# Reading a Nanobody Interface on a Tenacibaculum Protein

An arginine near the end of the target chain sets a long, positively charged side chain beside a run of hydrophobic residues. The target is a T9SS C-terminal target domain-containing protein from Tenacibaculum sp., possibly one domain of it, and the binder is a 115-residue nanobody. All structures and binding effects here are predicted by computation, and none is an experimental observation.

Target sequence: MNYLWPRILCALLLVTTIMCAQKNKTIKELGAKYNPFRIETKISFKSIRTQAVTLSVINILGKSILIDKITAHKGMNSIAFKHNILSPGMYLYAIETSKEVLSKRFVIK

Starting nanobody: QVQLVESGGGLVQAGGSLRLSCAASGFTFKNILMAWYRQAPGKEREWVAAIFTGVDYTKYADSVKGRFTISRDNAKNTVYLQMNSLKPEDTAVYYCYVNDDDEYWGQGTQVTVSA

Modelled complex:
């Protein structure tokens, strides 16, 4: 019953697909925390539900540095990887669920 | 301003093929995620294929692996989705998506696969 009202609202004559896509987001606050005084970088995100998540970290040449699959819990999640063995430079990371794919960049100095 | 224009949708019989195109403008075509999503009637929108424009890295949803191929032509700022061995379950509106700090969506192109 409650699930019909949000769908009806999304069907209003507004030329914005963004609102329907935003209502479907389950991964939020995606970010990377780099600390030069530690050996690990943490990728953090908030999940609105328990779900399978795949993290990919890729260098600028397209090589996978890390592929990690976890079961994210509801709330804040983090995945750590060692950055002290990586060359300085830009890196890309992506979070995948069954429904979504998101990415951001981070820099190792 | 970012603009995404999809084309190439249509009606096709099961086992057939279609090629979708997404022409993109209004951003630097480098080091960003582009993807194809689809939404079938009564279902949530879901990603099917993703590509980084600046590196050779592609990903596919399990339901389309081996049948769909995402590719790019950076000179034309265009991403393609080659869809082979189409099934009725692939019937959906297909959306082009860009994730470059913000998220941008195309208007969608209908793909209909008949039995």
């Amino acid at each position: 019953m409650n699930y019909l009202w949000p769908r009806i609202l999304c069907a209003l004559l507004l030329v914005t697909t963004i609102m329907c896509a935003q209502k479907n987001k389950t991964i939020k606050e995606l970010g990377a925390k780099y600390n030069p005084f530690r050996i690990e970088t943490k990728i953090s995100f908030k999940s609105i539900r328990t779900q399978a998540v795949t993290l990919s970290v890729i260098n600028i040449l397209g090589k996978s540095i890390l592929i990690d699959k976890i079961t994210a819990h509801k709330g804040m999640n983090s995945i750590a990887f060692k950055h002290n063995i990586l060359s300085p430079g830009m890196y890309l990371y992506a979070i995948e669920t069954s429904k979504e794919v998101l990415s951001k960049r981070f820099v190792i100095k | 301003q970012v603009q995404l224009v999809e084309s190439g949708g249509g009606l096709v019989q099961a086992g057939g093929s279609l090629r979708l195109s997404c022409a993109a403008s209004g951003f630097t075509f480098k080091n960003i995620l582009m993807a194809w999503y689809r939404q079938a009637p009564g279902k949530e929108r879901e990603w099917v294929a993703a590509i980084f424009t600046g590196v050779d890295y592609t990903k596919y949803a399990d339901s389309v692996k081996g049948r769909f191929t995402i590719s790019r032509d950076n000179a034309k700022n265009t991403v393609y989705l080659q869809m082979n061995s189409l099934k009725p379950e692939d019937t959906a509106v297909y959306y082009c998506y860009v994730n470059d700090d913000d998220e941008y969506w195309g208007q969608g192109t209908q793909v209909t696969v008949s039995a």

Numbering runs sequentially along each chain, without an antibody scheme. The arginine is target Arg105, which forms a salt bridge with binder Asp100. Of the nanobody's three binding loops, CDR1 and CDR3 meet the target strand from Val101 to Arg105, while CDR2 reaches target Ile58, Ile60 and Leu92. Framework residues hold the target loop around Lys99.

Every substitution is in the binder. Each round modifies the working design, the best so far, and is compared with it.

## Round 1: tyrosine 57 to tryptophan, asparagine 99 to glutamine

Computed binding goes up, and this variant becomes the working design. In CDR2, Tyr57 touches target Ile58 and hydrogen-bonds to target Ser56. The larger Trp57 keeps Ile58, adds Gly62 and Ala94, and bonds to Ser64 instead. In CDR3, Gln99 retains the backbone hydrogen bond to target Ser103 and also reaches its side chain. Either extension could explain the gain.

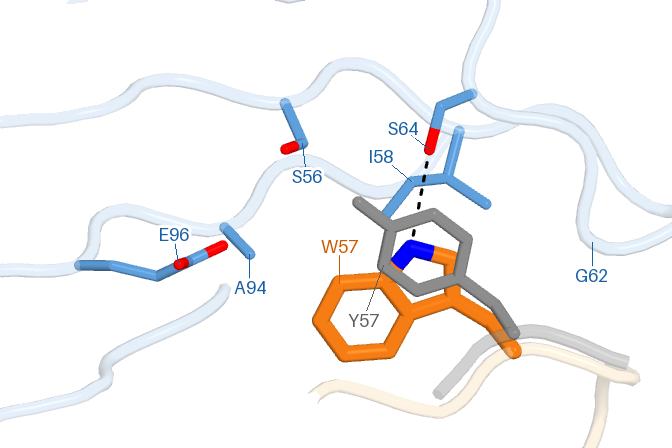
Tyrosine 57 to tryptophan near target Ile58, Gly62, Ser64 and Ala94, with the old side chain gray, the new one orange and target residues blue. Each close-up shows one of several predicted models, with close polar atoms joined by dashes; a bond that most other predictions lack is treated as absent in the text.

## Round 2: valine 55 to threonine, aspartate 101 to glutamate

The pair is predicted to be neutral, so the working design stays. Val55 in CDR2 lies against target Ile60, Gly62 and Leu92, whereas the similarly shaped but more polar Thr55 meets Leu61 and Gly62. Neither acid at CDR3 position 101 makes lasting contact.

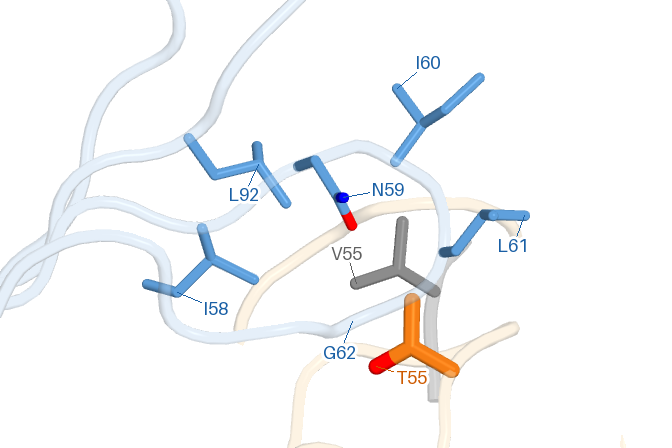
Valine 55 to threonine near target Ile60, Leu61, Gly62 and Leu92.

## Round 3: phenylalanine 52 to valine, tryptophan 57 to tyrosine

These substitutions are predicted to destabilize the complex and are dropped. Phe52 in CDR2 covers target Ile58, Leu92 and Ser103, but valine reaches only Leu92. Tyr57 gives up target Ala94 and the Ser64 hydrogen bond. Shrinking both side chains probably leaves this surface poorly covered.

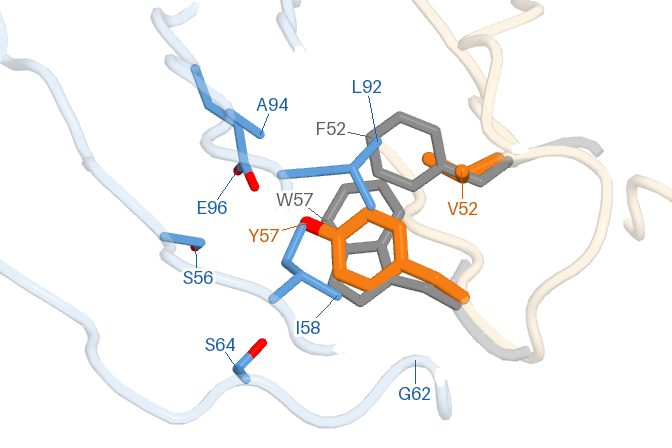
Phenylalanine 52 to valine and tryptophan 57 to tyrosine near target Ile58, Ser64, Leu92 and Ala94.

## Round 4: phenylalanine 52 to isoleucine, valine 55 to threonine, aspartate 101 to glutamate

This combination is predicted to be beneficial, and all three substitutions carry forward. Ile52 keeps target Ile58 and Leu92 but releases Ser103, and binder Asn31 gains a hydrogen bond to the target Ile60 backbone. Thr55 and Glu101 behave as in round 2, where they are neutral together, so isoleucine appears decisive in this setting. Its branched shape may suit the hydrophobic surface better than a flat ring.

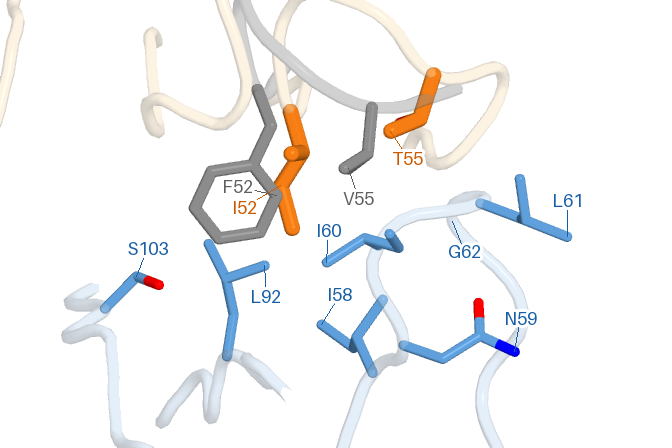
Phenylalanine 52 to isoleucine and valine 55 to threonine near target Ile58, Leu61, Gly62 and Leu92.

## Round 5: lysine 30 to glutamate, leucine 33 to tyrosine, tyrosine 97 to methionine

Computed binding goes down sharply, and the variant is discarded. In the working design, CDR1's Leu33 rests on target Val101, Leu102 and Ser103, while binder Lys30 and Tyr97 only graze that strand. The variant has no reliable binding geometry, so contacts cannot identify the cause.

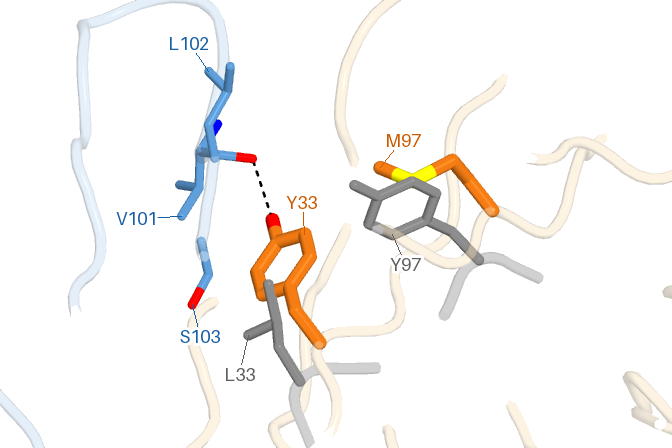
Leucine 33 to tyrosine and tyrosine 97 to methionine near target Val101, Leu102 and Ser103.

## Round 6: asparagine 31 to glutamate, leucine 33 to phenylalanine, lysine 59 to glutamate

The set is predicted to be strongly deleterious and is not kept. Again the nanobody cannot be placed with confidence. Binder Lys59 normally touches target Glu96, where a glutamate could be repelled. Glu31 would bring charge toward target Ile60, whose backbone Asn31 bonds to. Both explanations are tentative.

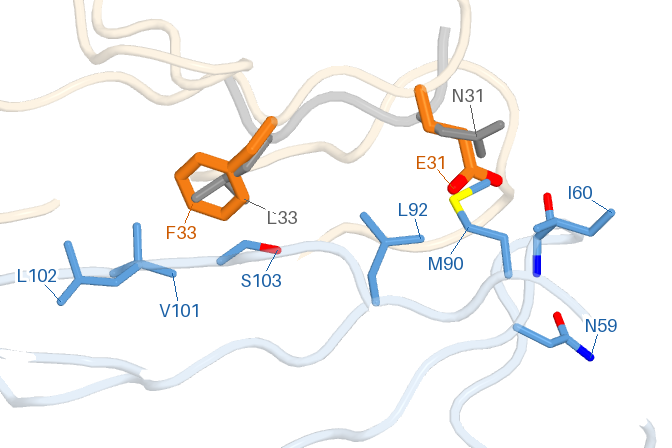
Asparagine 31 to glutamate and leucine 33 to phenylalanine, laid onto the earlier pose, near target Ile60, Leu92 and Val101.

## Round 7: asparagine 31 to threonine, threonine 55 to serine

Computed binding goes down, leaving the working design in place. Thr31 touches target Leu92 and keeps its backbone bond to Arg105, but loses the bond to Ile60. Ser55, lacking threonine's methyl group, only brushes target Leu61 and Gly62. Either loss may loosen the hold on this loop.

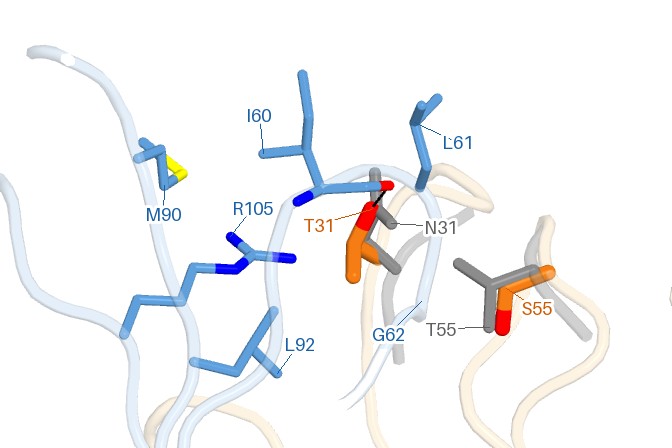
Asparagine 31 to threonine and threonine 55 to serine near target Ile60, Leu61, Gly62 and Leu92.

## Round 8: isoleucine 32 to glycine, leucine 33 to tryptophan

A large destabilization of the complex is predicted, and neither substitution is kept. No dependable arrangement emerges. Binder Ile32 hardly meets target Arg105, so glycine might act by making CDR1 floppier, while tryptophan might crowd the strand that Leu33 covers.

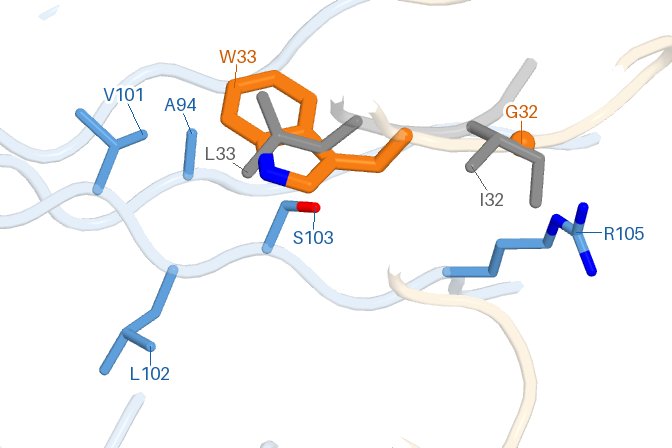
Isoleucine 32 to glycine and leucine 33 to tryptophan near target Val101, Ser103 and Arg105.

## Round 9: isoleucine 32 to leucine, leucine 33 to phenylalanine

Computed binding holds level, and the working design is unchanged. Leu32 remains peripheral, and Phe33 covers the same target residues as leucine, Val101 through Ser103. Binder Lys59 regains a salt bridge to target Glu96, while binder Gln99 loses its backbone bond to target Ser103. A ring can evidently fit at 33, which casts suspicion on the glutamates of round 6.

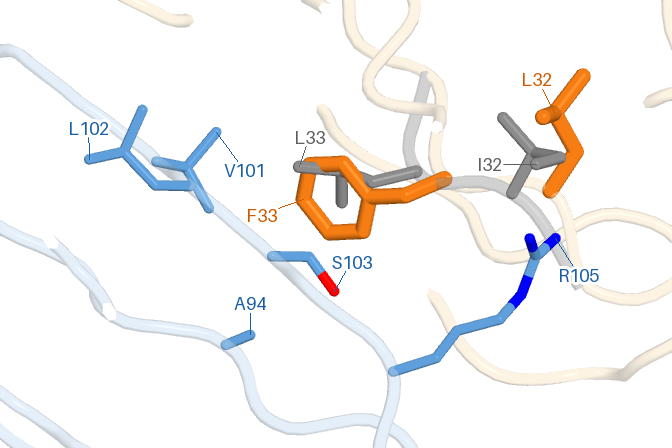
Isoleucine 32 to leucine and leucine 33 to phenylalanine near target Val101, Leu102, Ser103 and Arg105.

## Round 10: leucine 33 to glycine, aspartate 100 to glycine

These changes are predicted to destabilize the complex severely and are discarded. Gly33 leaves target Val101 and Leu102 and scarcely reaches Ser103. Gly100 cannot form the salt bridge with target Arg105. Hydrophobic cover and charge pairing vanish together, so their costs cannot be separated.

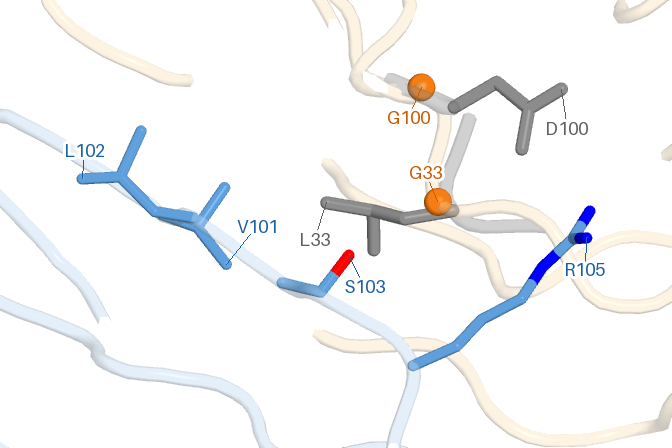
Leucine 33 to glycine and aspartate 100 to glycine near target Val101, Leu102, Ser103 and Arg105.

## Round 11: asparagine 31 to tyrosine, aspartate 56 to phenylalanine

The pair is predicted to stabilize the complex and joins the working design. Tyr31 trades asparagine's hydrogen bond to target Ile60 for packing against Ile60, Met90, Leu92 and Arg105, keeping the backbone bond to Arg105. An aromatic ring plausibly suits these nonpolar side chains and the arginine's long stem. In CDR2, Asp56 has no lasting partner, whereas Phe56 forms a backbone-to-backbone hydrogen bond with target Leu61. Both may contribute.

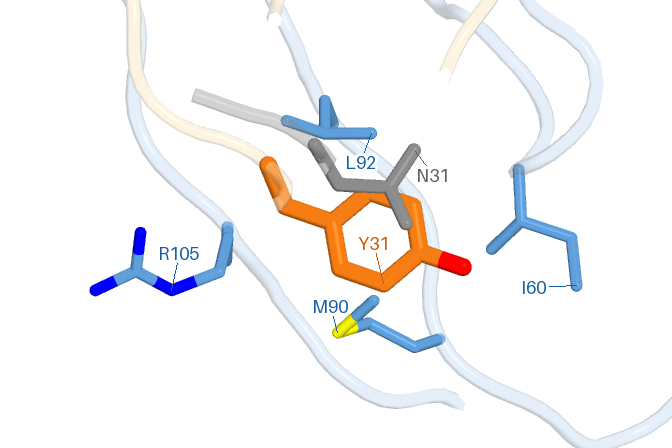
Asparagine 31 to tyrosine near target Ile60, Met90, Leu92 and Arg105.

## Round 12: tyrosine 31 to aspartate, threonine 55 to valine, glutamine 99 to asparagine

The predicted effect is deleterious, so none is adopted. Asp31 keeps only the backbone bond to target Arg105, abandoning the hydrophobic patch. Thr55 by now spans target Ile60, Leu61 and Gly62; Val55 misses Leu61, and binder Phe56 loses its bond there. Asn99 preserves glutamine's contacts, making the lost ring a likelier cause.

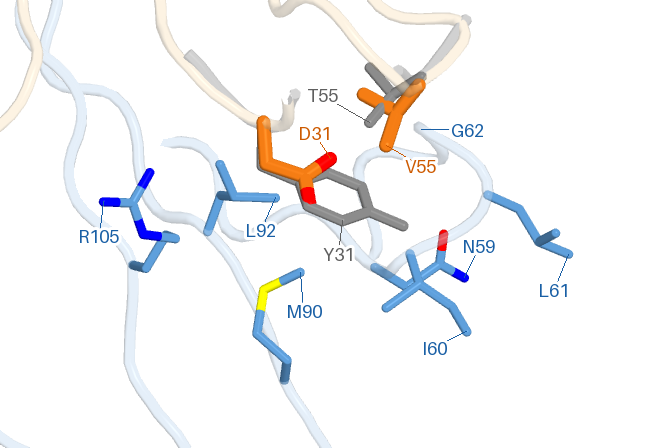
Tyrosine 31 to aspartate and threonine 55 to valine near target Ile60, Leu61, Met90 and Arg105.

## Round 13: alanine 50 to proline, threonine 55 to tyrosine

Computed binding goes down steeply, and the working design stands. Pro50 touches target Val101 as alanine does. Tyr55 leaves target Leu61 and spreads over Ile58, Met90 and Leu92, while binder Tyr31 loses target Ile60. The rings may compete for space, or proline may strain CDR2. More contact need not mean a better fit.

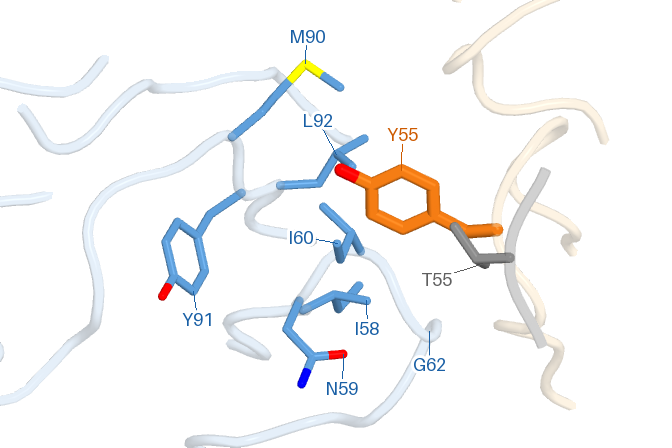
Threonine 55 to tyrosine near target Ile58, Ile60, Met90 and Leu92.

## Round 14: tyrosine 31 to phenylalanine, threonine 55 to isoleucine

The prediction is neutral, and the variant is set aside. Phe31 keeps target Met90 and Arg105 but loses Ile60 and Leu92. Ile55 holds target Ile60 and Gly62, though the contacts with Leu61 disappear. These losses carry no evident net cost, suggesting that the hydroxyls at 31 and 55 are dispensable.

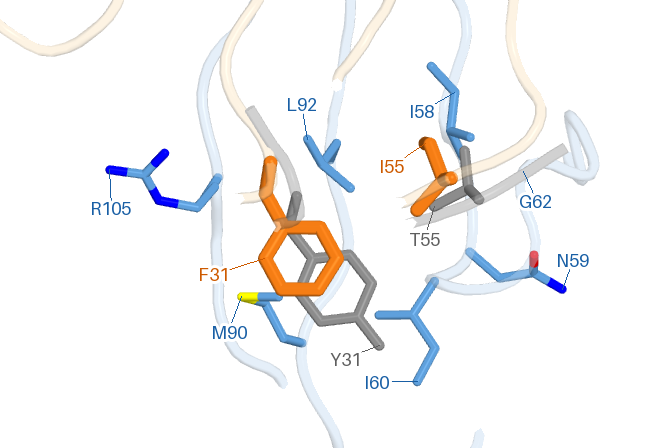
Tyrosine 31 to phenylalanine and threonine 55 to isoleucine near target Ile60, Gly62, Met90 and Arg105.

## Round 15: tyrosine 31 to phenylalanine, tryptophan 57 to methionine

Here computed binding goes down, and both substitutions are dropped. Phe31 retains all of tyrosine's partners and adds target Asn59 and Tyr91. Met57 keeps target Ile58 and Gly62 but loses Ala94 and the Ser64 hydrogen bond. Since round 14 tolerates Phe31, losing tryptophan is the more probable cause.

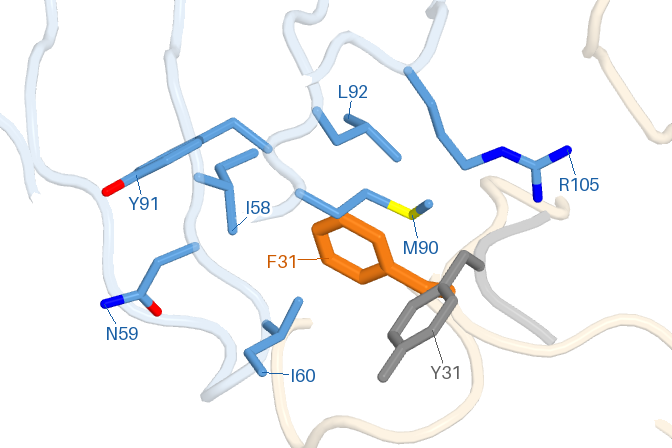
Tyrosine 31 to phenylalanine near target Asn59, Ile60, Met90, Tyr91 and Leu92.

## Round 16: tyrosine 31 to tryptophan, leucine 33 to phenylalanine, tyrosine 97 to lysine

Together these are predicted to be deleterious and are not retained. Trp31 adds target Tyr91, Phe33 exchanges target Leu102 for Ala94, and Lys97 in CDR3 gains a hydrogen bond to the target Val101 backbone. However, binder Ala50 loses target Val101, and binder Phe56 its bond to target Leu61. The bulkier CDR1 may shift its neighbors, but the contacts give no clear answer.

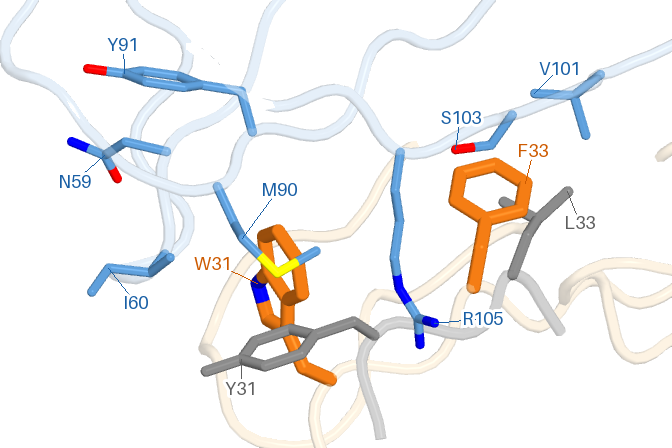
Tyrosine 31 to tryptophan and leucine 33 to phenylalanine near target Met90, Tyr91, Val101 and Ser103.

## Round 17: leucine 33 to proline, alanine 50 to leucine, lysine 59 to arginine

The complex is predicted to be greatly destabilized, so the working design remains. Pro33 reaches only target Ser103, while Leu50 still touches target Val101 and Arg59 preserves the salt bridge with target Glu96. The nanobody shifts, breaking the hydrogen bonds from binder Tyr31 to target Arg105 and from binder Tyr37 to target Val101. Proline's poor coverage or leucine's added bulk could be responsible.

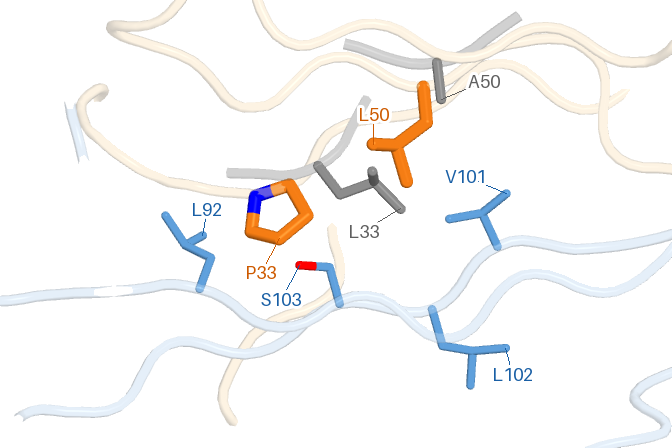
Leucine 33 to proline and alanine 50 to leucine near target Val101, Leu102 and Ser103.

## Round 18: tyrosine 31 to methionine, threonine 55 to histidine, aspartate 100 to glutamate

Computed binding goes down heavily, and the variant is rejected. Met31 moves toward target Ile58 and Asn59, leaving Met90 and Arg105. His55 finds no steady partner in the target loop. Glu100 keeps the negative charge but loses the salt bridge to target Arg105, suggesting that reach matters as well as charge.

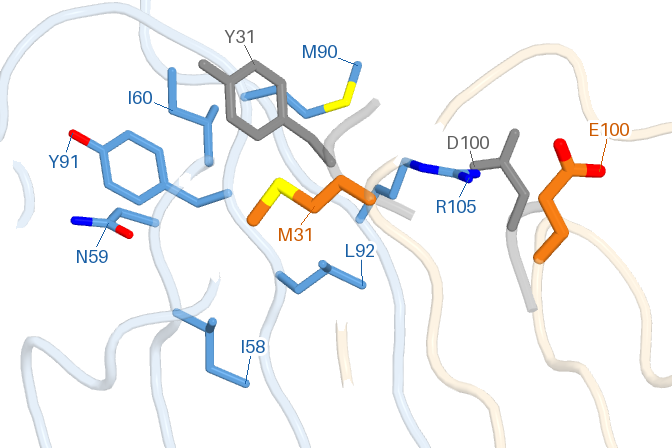
Tyrosine 31 to methionine and aspartate 100 to glutamate near target Ile58, Met90, Leu92 and Arg105.

## The resulting design

The best design comes from round 11. It differs from the start by Tyr31, Ile52, Thr55, Phe56, Trp57, Gln99 and Glu101. Its computed binding is far stronger, and its interface is modelled with confidence.

Final nanobody: QVQLVESGGGLVQAGGSLRLSCAASGFTFKYILMAWYRQAPGKEREWVAAIITGTFWTKYADSVKGRFTISRDNAKNTVYLQMNSLKPEDTAVYYCYVQDEDEYWGQGTQVTVSA

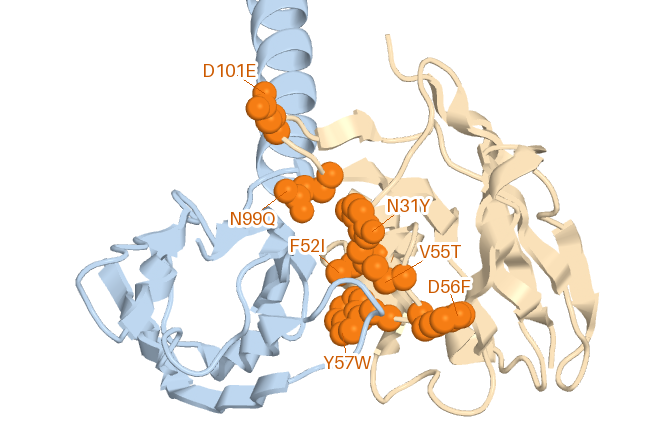
The whole final complex, with the target pale blue, the binder pale orange and side chains that differ from the start as orange spheres.

## What this target wants from a binder

The predictions favor tyrosine or phenylalanine at binder position 31, facing target Met90 and Arg105, and leucine at 33 over the Val101 strand, with phenylalanine sometimes tolerated. In CDR2 they favor isoleucine at 52 against target Leu92, a compact branched residue at 55 and tryptophan at 57, which both packs and hydrogen-bonds. Phe56 accompanies a predicted gain, although its modelled contact is through the backbone.

Polar contacts frame this core. Binder Gln99 bonds to target Ser103, while binder Asp100, Lys59 and Glu46 pair with target Arg105, Glu96 and Lys99, respectively. Framework Tyr37 and Trp47, never varied, hold the target around Glu100 and Val101.

The predictions disfavor variants with an acid at binder position 31, glycine, proline, tyrosine or tryptophan at 33, a ring at 55, or replacements for Ala50, Trp57 or Asp100. Because these substitutions all come in combinations, each warning is an inference. Overall, the models favor covering the hydrophobic patch without crowding it, while keeping the surrounding charges paired.